Q: The target is a CARD domain-containing protein from unclassified Candidatus Bathyarchaeota.

Target sequence: MARGERRRLLEGIVVLIRDTTWKCGRVERTVLEFLRNDIKGRGRARIKDMLERLEADGHKRSEFLDAIKRLEKRRIVKIMMPDSA

Starting nanobody, numbered sequentially: EVQLVESGGGLVQPGGSLRLSCAASGRTFSGSEMGWFRQAPGKGRELVASISSRGGIPYYPDSVEGRFTISRDNAKRMVYLQMNSLRAEDTAVYYCAAQVRLPGGKYRNYWGQGTQVTVSS

Predicted complex (target, then binder):
């Protein structure tokens, strides 16, 4: 994933749309559990805020962003970006 | 420890319907992520439905979405797979599976012995 794409992703909202941990790795499951445990019950989070609360910085940030994209490819989550157009 | 027993497989014509059942025994059913997998000859196991212990939106791959429905009854410790509009390509051994969360973010998987579904005219 390109550096600019990762930076743009931090401004997005990740939303749980299909709830499964099957065929998910450890980082993917950490994201899923974070979304599942949302007390507000929305199953969503700002990616920047989630990574901060998970203490995912440096190399861990890249791992978490890549995991979110893998979950998106499987349509387990969707990523909502701020609309500039 | 979880034991899983599937039932309801059989021979059905294309376009027909079949309902698979999975009886679970053991202490951890209510906290388990449940799923149905299938394996056709010469192919690997394919996840075809998943339902979480928390009642989230079930997962289905595109190949069965709209045709298969997973459900669970925690009181009876049962998981079901309703299969409609069956096609020859759905012919496979179907396995019930449970994924149980362990401490430290780990999971343990349990599998049934499988039930054969054959779609043939």
């Amino acid at each position: 994933m390109a550096r600019g794409e990762r930076r743009r992703l931090l401004e997005g909202i990740v939303v749980l749309i299909r709830d499964t941990t099957w065929k998910c790795g450890r980082v993917e499951r950490t994201v899923l559990e974070f979304l599942r445990n949302d007390i507000k019950g929305r199953g969503r989070a700002r990616i920047k805020d989630m990574l901060e609360r998970l203490e995912a910085d440096g190399h861990k940030r890249s791992e978490f962003l890549d995991a979110i994209k893998r979950l998106e490819k499987r349509r387990i989550v969707k990523i909502m970006m701020p609309d500039s157009a | 420890e979880v034991q899983l027993v599937e039932s309801g497989g059989g021979l059905v014509q294309p376009g027909g319907s079949l309902r698979l059942s999975c009886a679970a025994s053991g202490r951890t059913f209510s906290g388990s992520e449940m799923g149905w997998f299938r394996q056709a000859p010469g192919k690997g196991r394919e996840l075809v439905a998943s339902i979480s212990s928390r009642g989230g939106i079930p997962y289905y791959p595109d190949s069965v979405e709209g045709r298969f429905t997973i459900s669970r009854d925690n009181a009876k410790r049962m998981v079901y797979l309703q299969m409609n509009s069956l096609r020859a390509e759905d012919t496979a051994v179907y396995y019930c599976a449970a994924q149980v969360r362990l401490p430290g973010g780990k999971y343990r998987n349990y599998w049934g012995q499988g039930t054969q579904v054959t779609v043939s005219s």

A: Every structure and outcome here is a computed prediction about the interface, not a measurement.

Q: The first mutant is Ser52His/Ile57Phe, in the binder's CDR2. Ser52 hydrogen-bonds to target Asp19, while Ile57 rests against target Ile17 and pairs backbones with Asp19. Is predicted binding improved over the starting design, our incumbent?

A: No, it declines. The mutant cannot be placed reliably, so its contacts are unknown. Two rings may be too bulky for this backbone pairing.

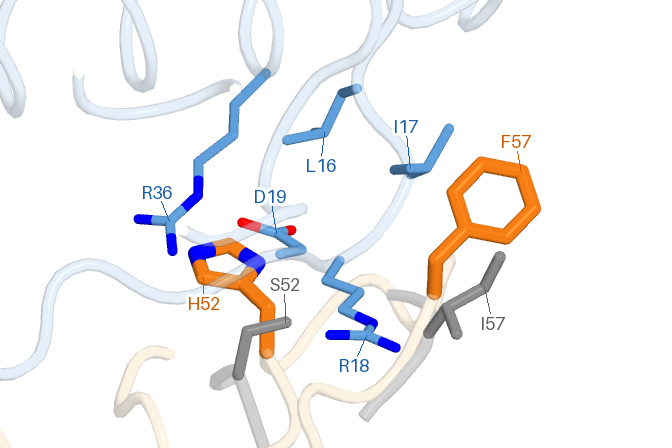
Ser52His and Ile57Phe near target Ile17, Arg18 and Asp19, with old side chains gray, new ones orange and target residues blue. Throughout, dashed lines are the polar contacts of just the one model drawn; only those that persist from model to model count as bonds in the text.

Q: Next is Glu33Thr/Arg54Trp/Tyr59Val/Gln99Thr. Binder Glu33 hydrogen-bonds to target Thr20 and Thr21, touches Trp22 and forms a salt bridge with Arg36. Arg54 bonds to target Arg36 and Asn37, Tyr59 lies against target Arg18, Thr20 and Ile76, and Gln99 meets target Thr21 and Trp22. Should we expect improvement?

A: No, expect a large decline, with no dependable pose. Several polar links are probably lost together, so no single substitution can be blamed.

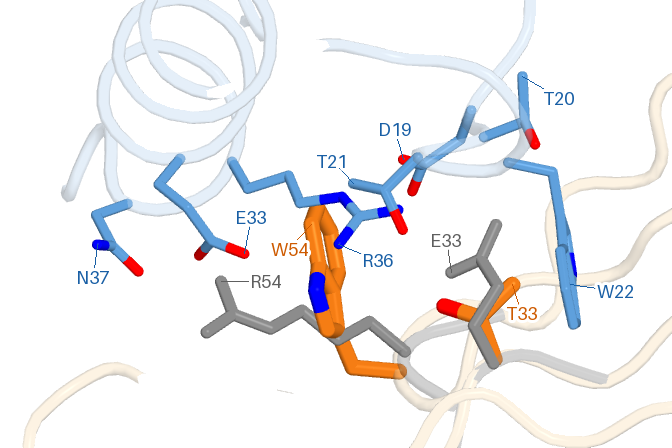
Glu33Thr and Arg54Trp, overlaid on the earlier pose, near target Thr20, Trp22, Arg36 and Asn37.

Q: Glu33Asp/Ser52Thr/Gln99Glu/Asn109Ser changes three of those binder positions again, plus Asn109, which touches target Trp22. Is predicted binding lower or higher?

A: Much lower, and the placement is uncertain. Each substitution looks conservative, but hydrogen bonds need exact reach, which the shorter aspartate, for one, may lack.

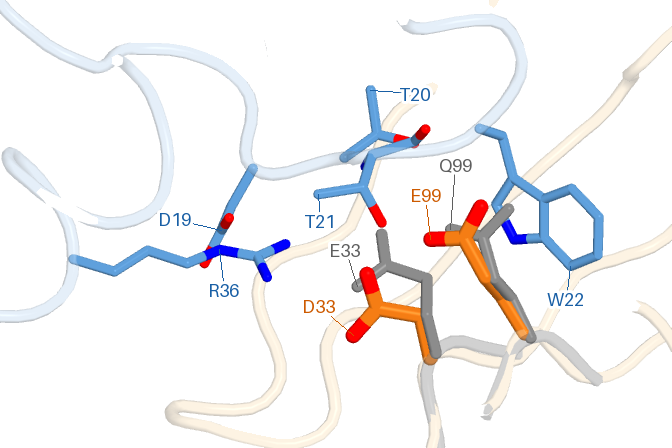
Glu33Asp and Gln99Glu, overlaid on the earlier pose, near target Thr20, Thr21, Trp22 and Arg36.

Q: Binder Pro58 grazes target Arg18, and Tyr107 in CDR3 lies against target Arg29 and hydrogen-bonds to the target's own Glu33. Weaker or stronger in the model: Pro58Asp/Tyr107Trp?

A: Weaker, with no trustworthy pose. Losing the tyrosine hydroxyl or the proline's rigidity could explain it.

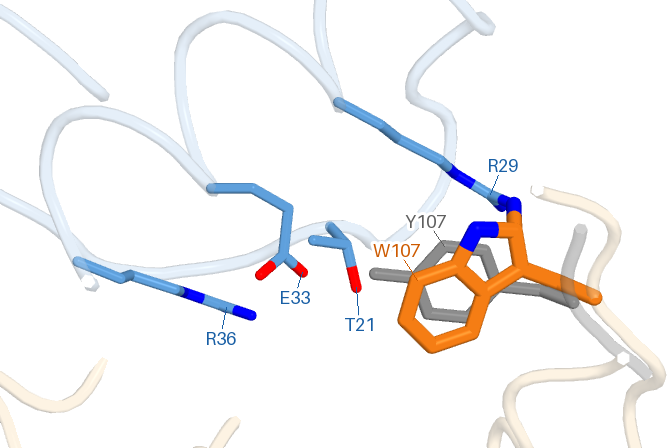
Tyr107Trp beside target Arg29, Glu33 and Arg36.

Q: Glu33Asn/Tyr59Asp replaces the binder's partner for target Arg36 and its ring against target Arg18, Thr20 and Ile76. Does computed binding improve on the incumbent?

A: No, it falls sharply, and the docking is unresolved. Asparagine cannot form a salt bridge, and aspartate probably covers too little of the surface that tyrosine did.

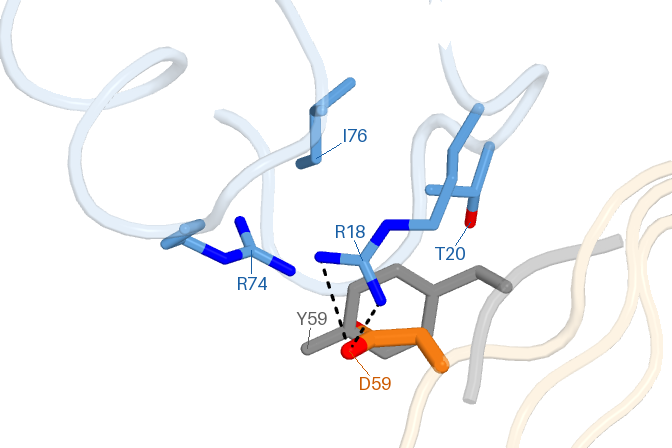
Tyr59Asp among target Arg18, Thr20, Arg74 and Ile76.

Q: Now Glu33Pro/Gly35Ile/Gly105Gln/Tyr107Lys. Besides binder Glu33 and Tyr107, this changes Gly35, which brushes target Trp22, and Gly105, which brushes target Arg29. Is improvement expected?

A: No, a large decline is, without a credible pose. Proline may distort CDR1, isoleucine may crowd target Trp22, and lysine may be repelled by target Arg29; these effects cannot be separated.

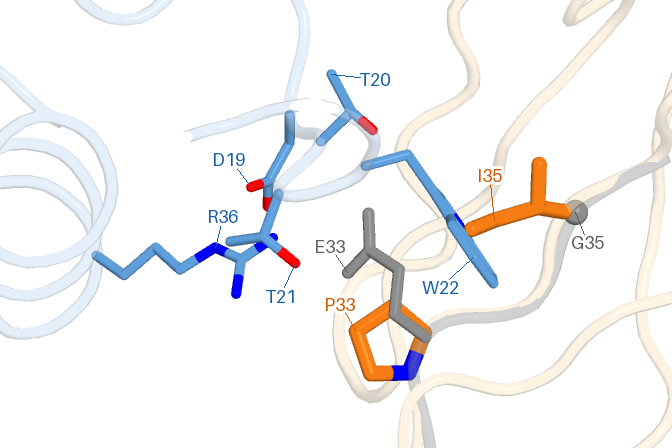
Glu33Pro and Gly35Ile, overlaid on the earlier pose, near target Thr20, Trp22 and Arg36.

Q: Binder Ser50 hydrogen-bonds to target Thr20 and touches Trp22, while binder Arg108 has no stable partner. Is modelled binding lower or higher after Ser50Asp/Arg108Lys?

A: Higher, and this becomes the incumbent. Asp50 forms salt bridges with target Arg18 and Arg74 and still touches Trp22, while Lys108 stays out of contact. The acid is the likelier cause, though it is not tried alone.

The pose also shifts. Binder Glu33 trades target Arg36 for Arg18, binder Leu47 meets target Lys23, and binder Ile57 makes a backbone hydrogen bond to target Arg18. Binder Ser52 loses its bond to target Asp19, and binder Arg54 no longer rests against target Arg36.

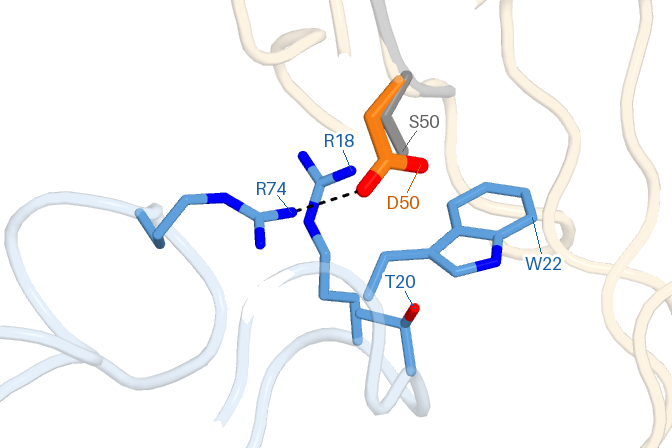
Ser50Asp, with the old binder overlaid on the new pose, near target Arg18, Thr20, Trp22 and Arg74.

Q: Binder Gly35 makes only glancing contact with target Trp22. Weaker or stronger, by prediction: Gly35Val?

A: Much weaker, with no reliable pose. This single substitution suggests that glycine leaves room for the target's tryptophan. The earlier isoleucine mutant fits that reading.

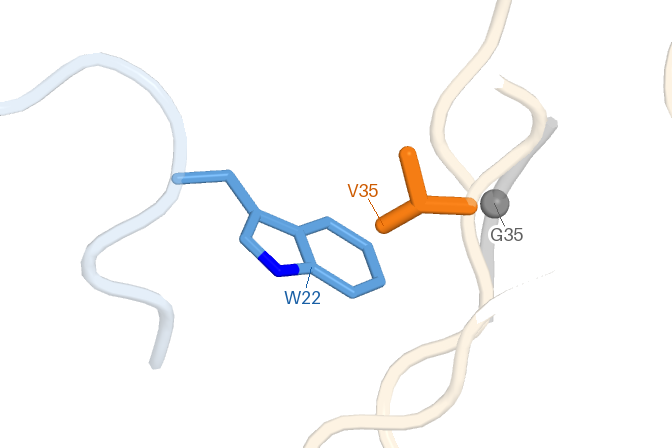
Gly35Val, overlaid on the earlier pose, beside target Trp22.

Q: In the incumbent, binder Ile57 bonds through its backbone to target Arg18 and touches Arg75. Binder Tyr107 now hydrogen-bonds to target Asp19 and lies against it and Thr21. Does Ile57Glu/Tyr107Gly improve predicted binding?

A: No, it drops steeply, and the placement is doubtful. Glycine removes both ring and hydroxyl, which an acid near the target's arginines apparently cannot offset.

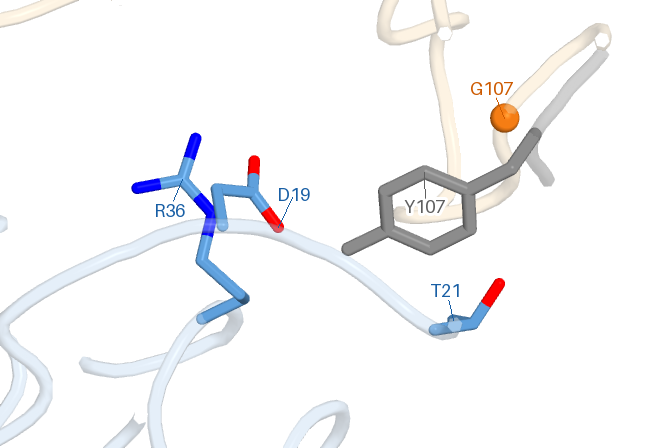
Tyr107Gly, overlaid on the earlier pose, near target Asp19, Thr21 and Arg36.

Q: Binder Gly104, in CDR3, makes no lasting target contact. With Gly104Ser, should we expect improvement?

A: No, expect a decline. The pose is uncertain, and the contacts offer no explanation.

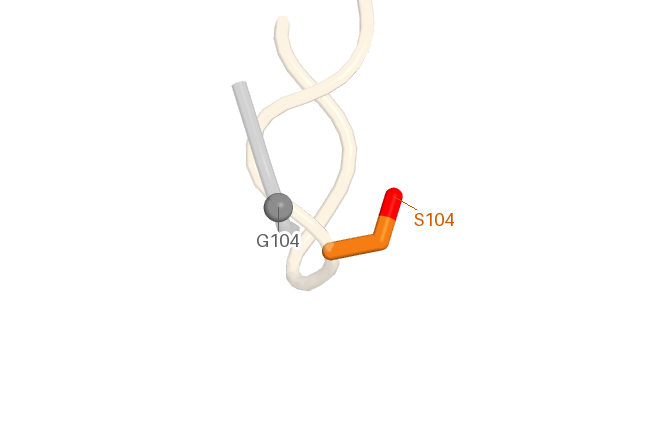
Gly104Ser, with no target residue close enough to draw.

Q: Binder Gly55, in CDR2, also lacks a consistent partner. Is computed binding lower or higher after Gly55Asp?

A: Higher, so Asp55 joins the incumbent. It has no stable contact itself, but binder Ser52 now touches target Arg18. The aspartate may adjust the loop or complement this positively charged face from a distance.

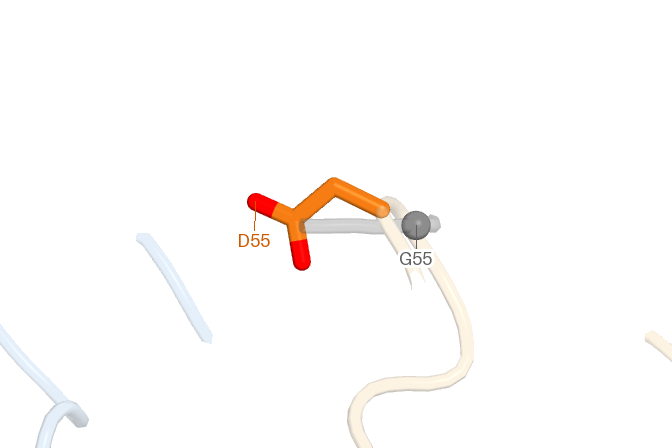
Gly55Asp, with no target residue within drawing range.

Q: Binder Glu33 now has a salt bridge to target Arg18 and touches Asp19 and Thr20. Ser52 meets target Arg18, Ala98 skims target Trp22, and Tyr107 holds target Asp19 and Thr21. Weaker or stronger in the model: Glu33Leu/Ser52Phe/Ala98Thr/Tyr107Arg?

A: Much weaker. Leu33 touches target Thr20 and Trp22, while Phe52 and Thr98 keep their predecessors' partners. Arg107 gains a salt bridge with target Asp19 but sits close to Arg36. The binder's framework adds contacts too, Arg45 with target Lys23 and Leu47 with target Trp22. The lost salt bridge to target Arg18 and the added repulsion plausibly outweigh these gains.

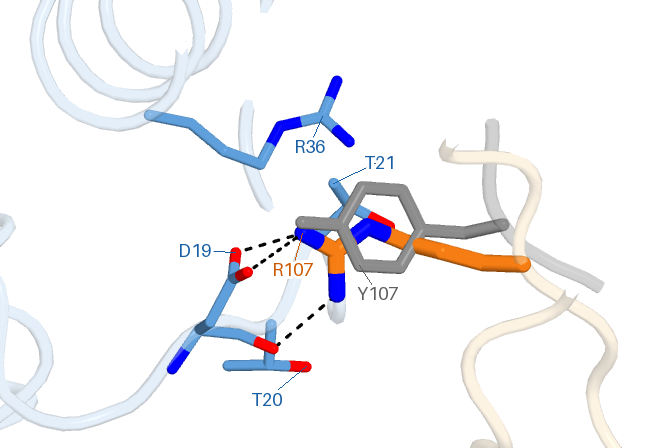
Tyr107Arg among target Asp19, Thr21 and Arg36.

Q: Next comes Glu33Val/Met34Phe/Arg101Glu/Tyr107Trp. Binder Glu33 and Tyr107 keep those partners, Met34 grazes target Trp22, and Arg101 lies against the like-charged target Arg36. Is predicted binding better than the incumbent's?

A: No, far worse, with no dependable pose. Glu101 ought to complement target Arg36, but any benefit may be swamped by losing the acid at binder position 33 and the hydroxyl at 107.

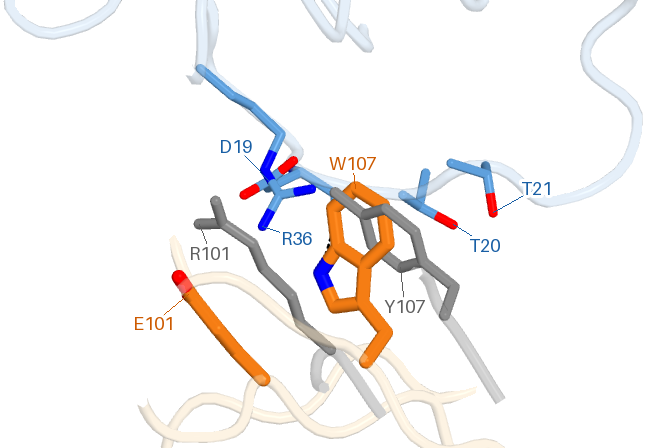
Arg101Glu and Tyr107Trp near target Asp19, Thr21 and Arg36.

Q: Gly104Ser returns, now alongside Asp55, and binder Gly104 still has no regular partner. Is improvement expected?

A: No, expect no meaningful change, so the incumbent stays. Ser104 makes no stable contact either. The earlier decline may therefore reflect its background or prediction uncertainty more than a need for glycine.

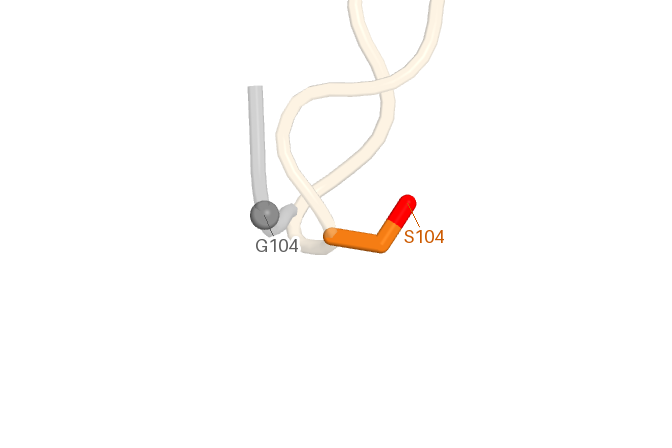
Gly104Ser, with no target residue near enough to show.

Q: Ala98Leu/Arg101Tyr replaces the binder's light touch on target Trp22 and its arginine against target Arg36. Is modelled binding lower or higher?

A: Lower. Tyr101 touches and hydrogen-bonds to target Arg36, while Leu98 still only skims Trp22. These contacts look favorable and do not explain the decline; leucine's bulk might disturb CDR3.

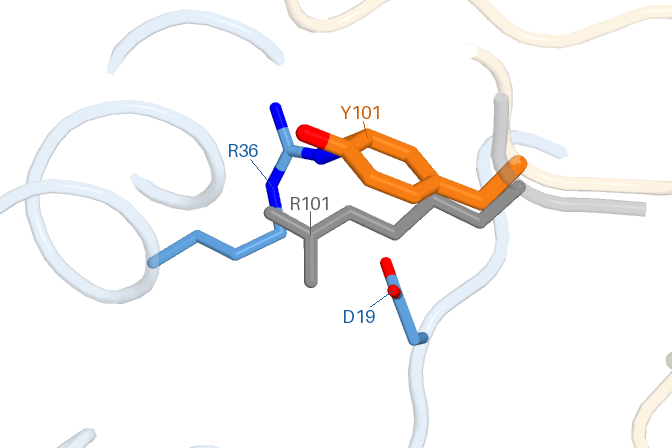
Arg101Tyr near target Asp19 and Arg36.

Q: Binder Glu33 pairs with target Arg18, Ala97 touches target Trp22, Arg101 adjoins target Arg36, and Tyr107 bonds to target Asp19. Weaker or stronger, as computed: Glu33Arg/Ala97Phe/Arg101Asp/Tyr107Ser?

A: Much weaker, and it cannot be docked with certainty. Arg33 would face a like charge, Phe97 could crowd the target's tryptophan, and Ser107 lacks the ring's reach. Any of these could contribute.

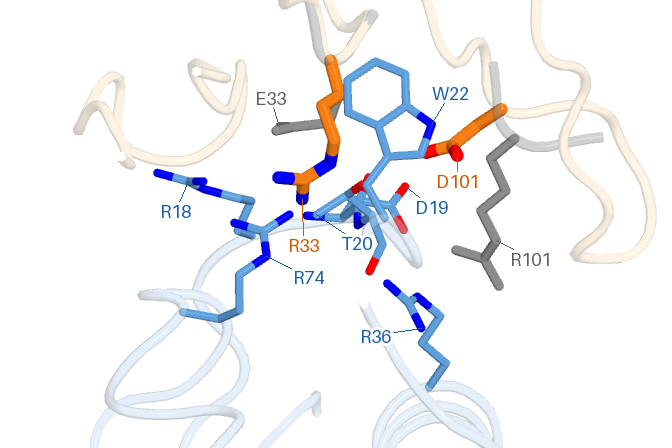
Glu33Arg and Arg101Asp, overlaid on the earlier pose, near target Arg18, Asp19 and Arg36.

Q: Binder Gly31, Ser53 and Gly56 have no persistent contacts, and Asn109 hydrogen-bonds to target Trp22. Does Gly31Thr/Ser53Ala/Gly56Leu/Asn109Asp improve predicted binding?

A: Yes, and all four are carried forward. Asp109 keeps the hydrogen bond and also presses against target Trp22. The other three make no stable contact, but binder Ile57 gains packing against target Ile17 and Arg18. A better-seated tryptophan or a reshaped CDR2 could be responsible; no substitution is isolated.

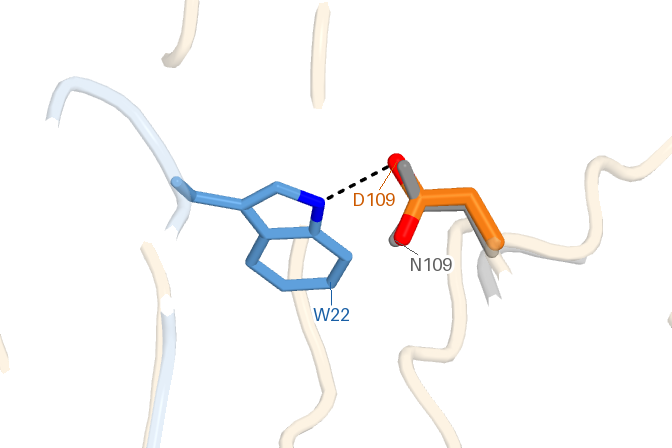
Asn109Asp beside target Trp22.

Q: Which design is best overall?

A: That last mutant, carrying Gly31Thr/Ser50Asp/Ser53Ala/Gly55Asp/Gly56Leu/Arg108Lys/Asn109Asp. It is predicted to bind far better than the start, though its modelled interface is only moderately certain.

Its sequence: EVQLVESGGGLVQPGGSLRLSCAASGRTFSTSEMGWFRQAPGKGRELVADISARDLIPYYPDSVEGRFTISRDNAKRMVYLQMNSLRAEDTAVYYCAAQVRLPGGKYKDYWGQGTQVTVSS

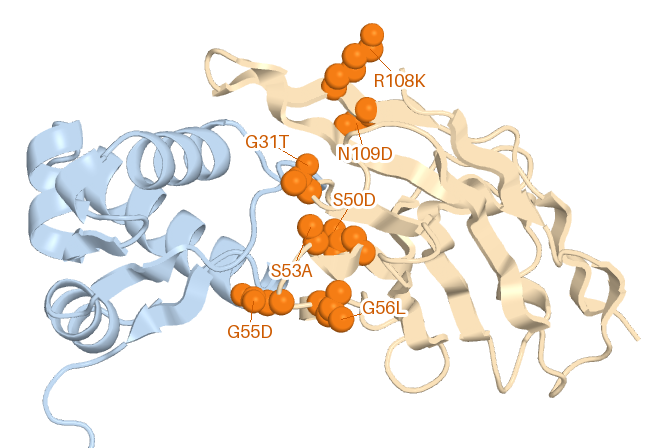
The whole final complex, with the target pale blue, the binder pale orange and side chains that differ from the start as orange spheres.

Q: What does this target want from a binder?

A: The predictions favor acids facing the target's arginines: binder Glu33 with target Arg18, and binder Asp50 with target Arg18 and Arg74. They also favor a snug pocket for target Trp22, lined by binder Phe37, Ala97 and Gln99, with Gly35 leaving room and Asp109 supplying a hydrogen bond.

Around that core, binder Gln99 hydrogen-bonds to target Thr20 and Thr21, and Tyr107 offers a ring and hydroxyl to target Asp19. Binder Ile57 and Tyr59 provide packing surfaces, the first for target Ile17, Arg18 and Arg75, the second for target Arg74.

The predictions most directly disfavor bulk at binder position 35. Every mutant replacing binder Glu33 or Tyr107 also fares worse, though always with other substitutions present. Charge matching alone is no guarantee: binder Arg101 remains beside target Arg36, and no mutant replacing it is predicted to do better.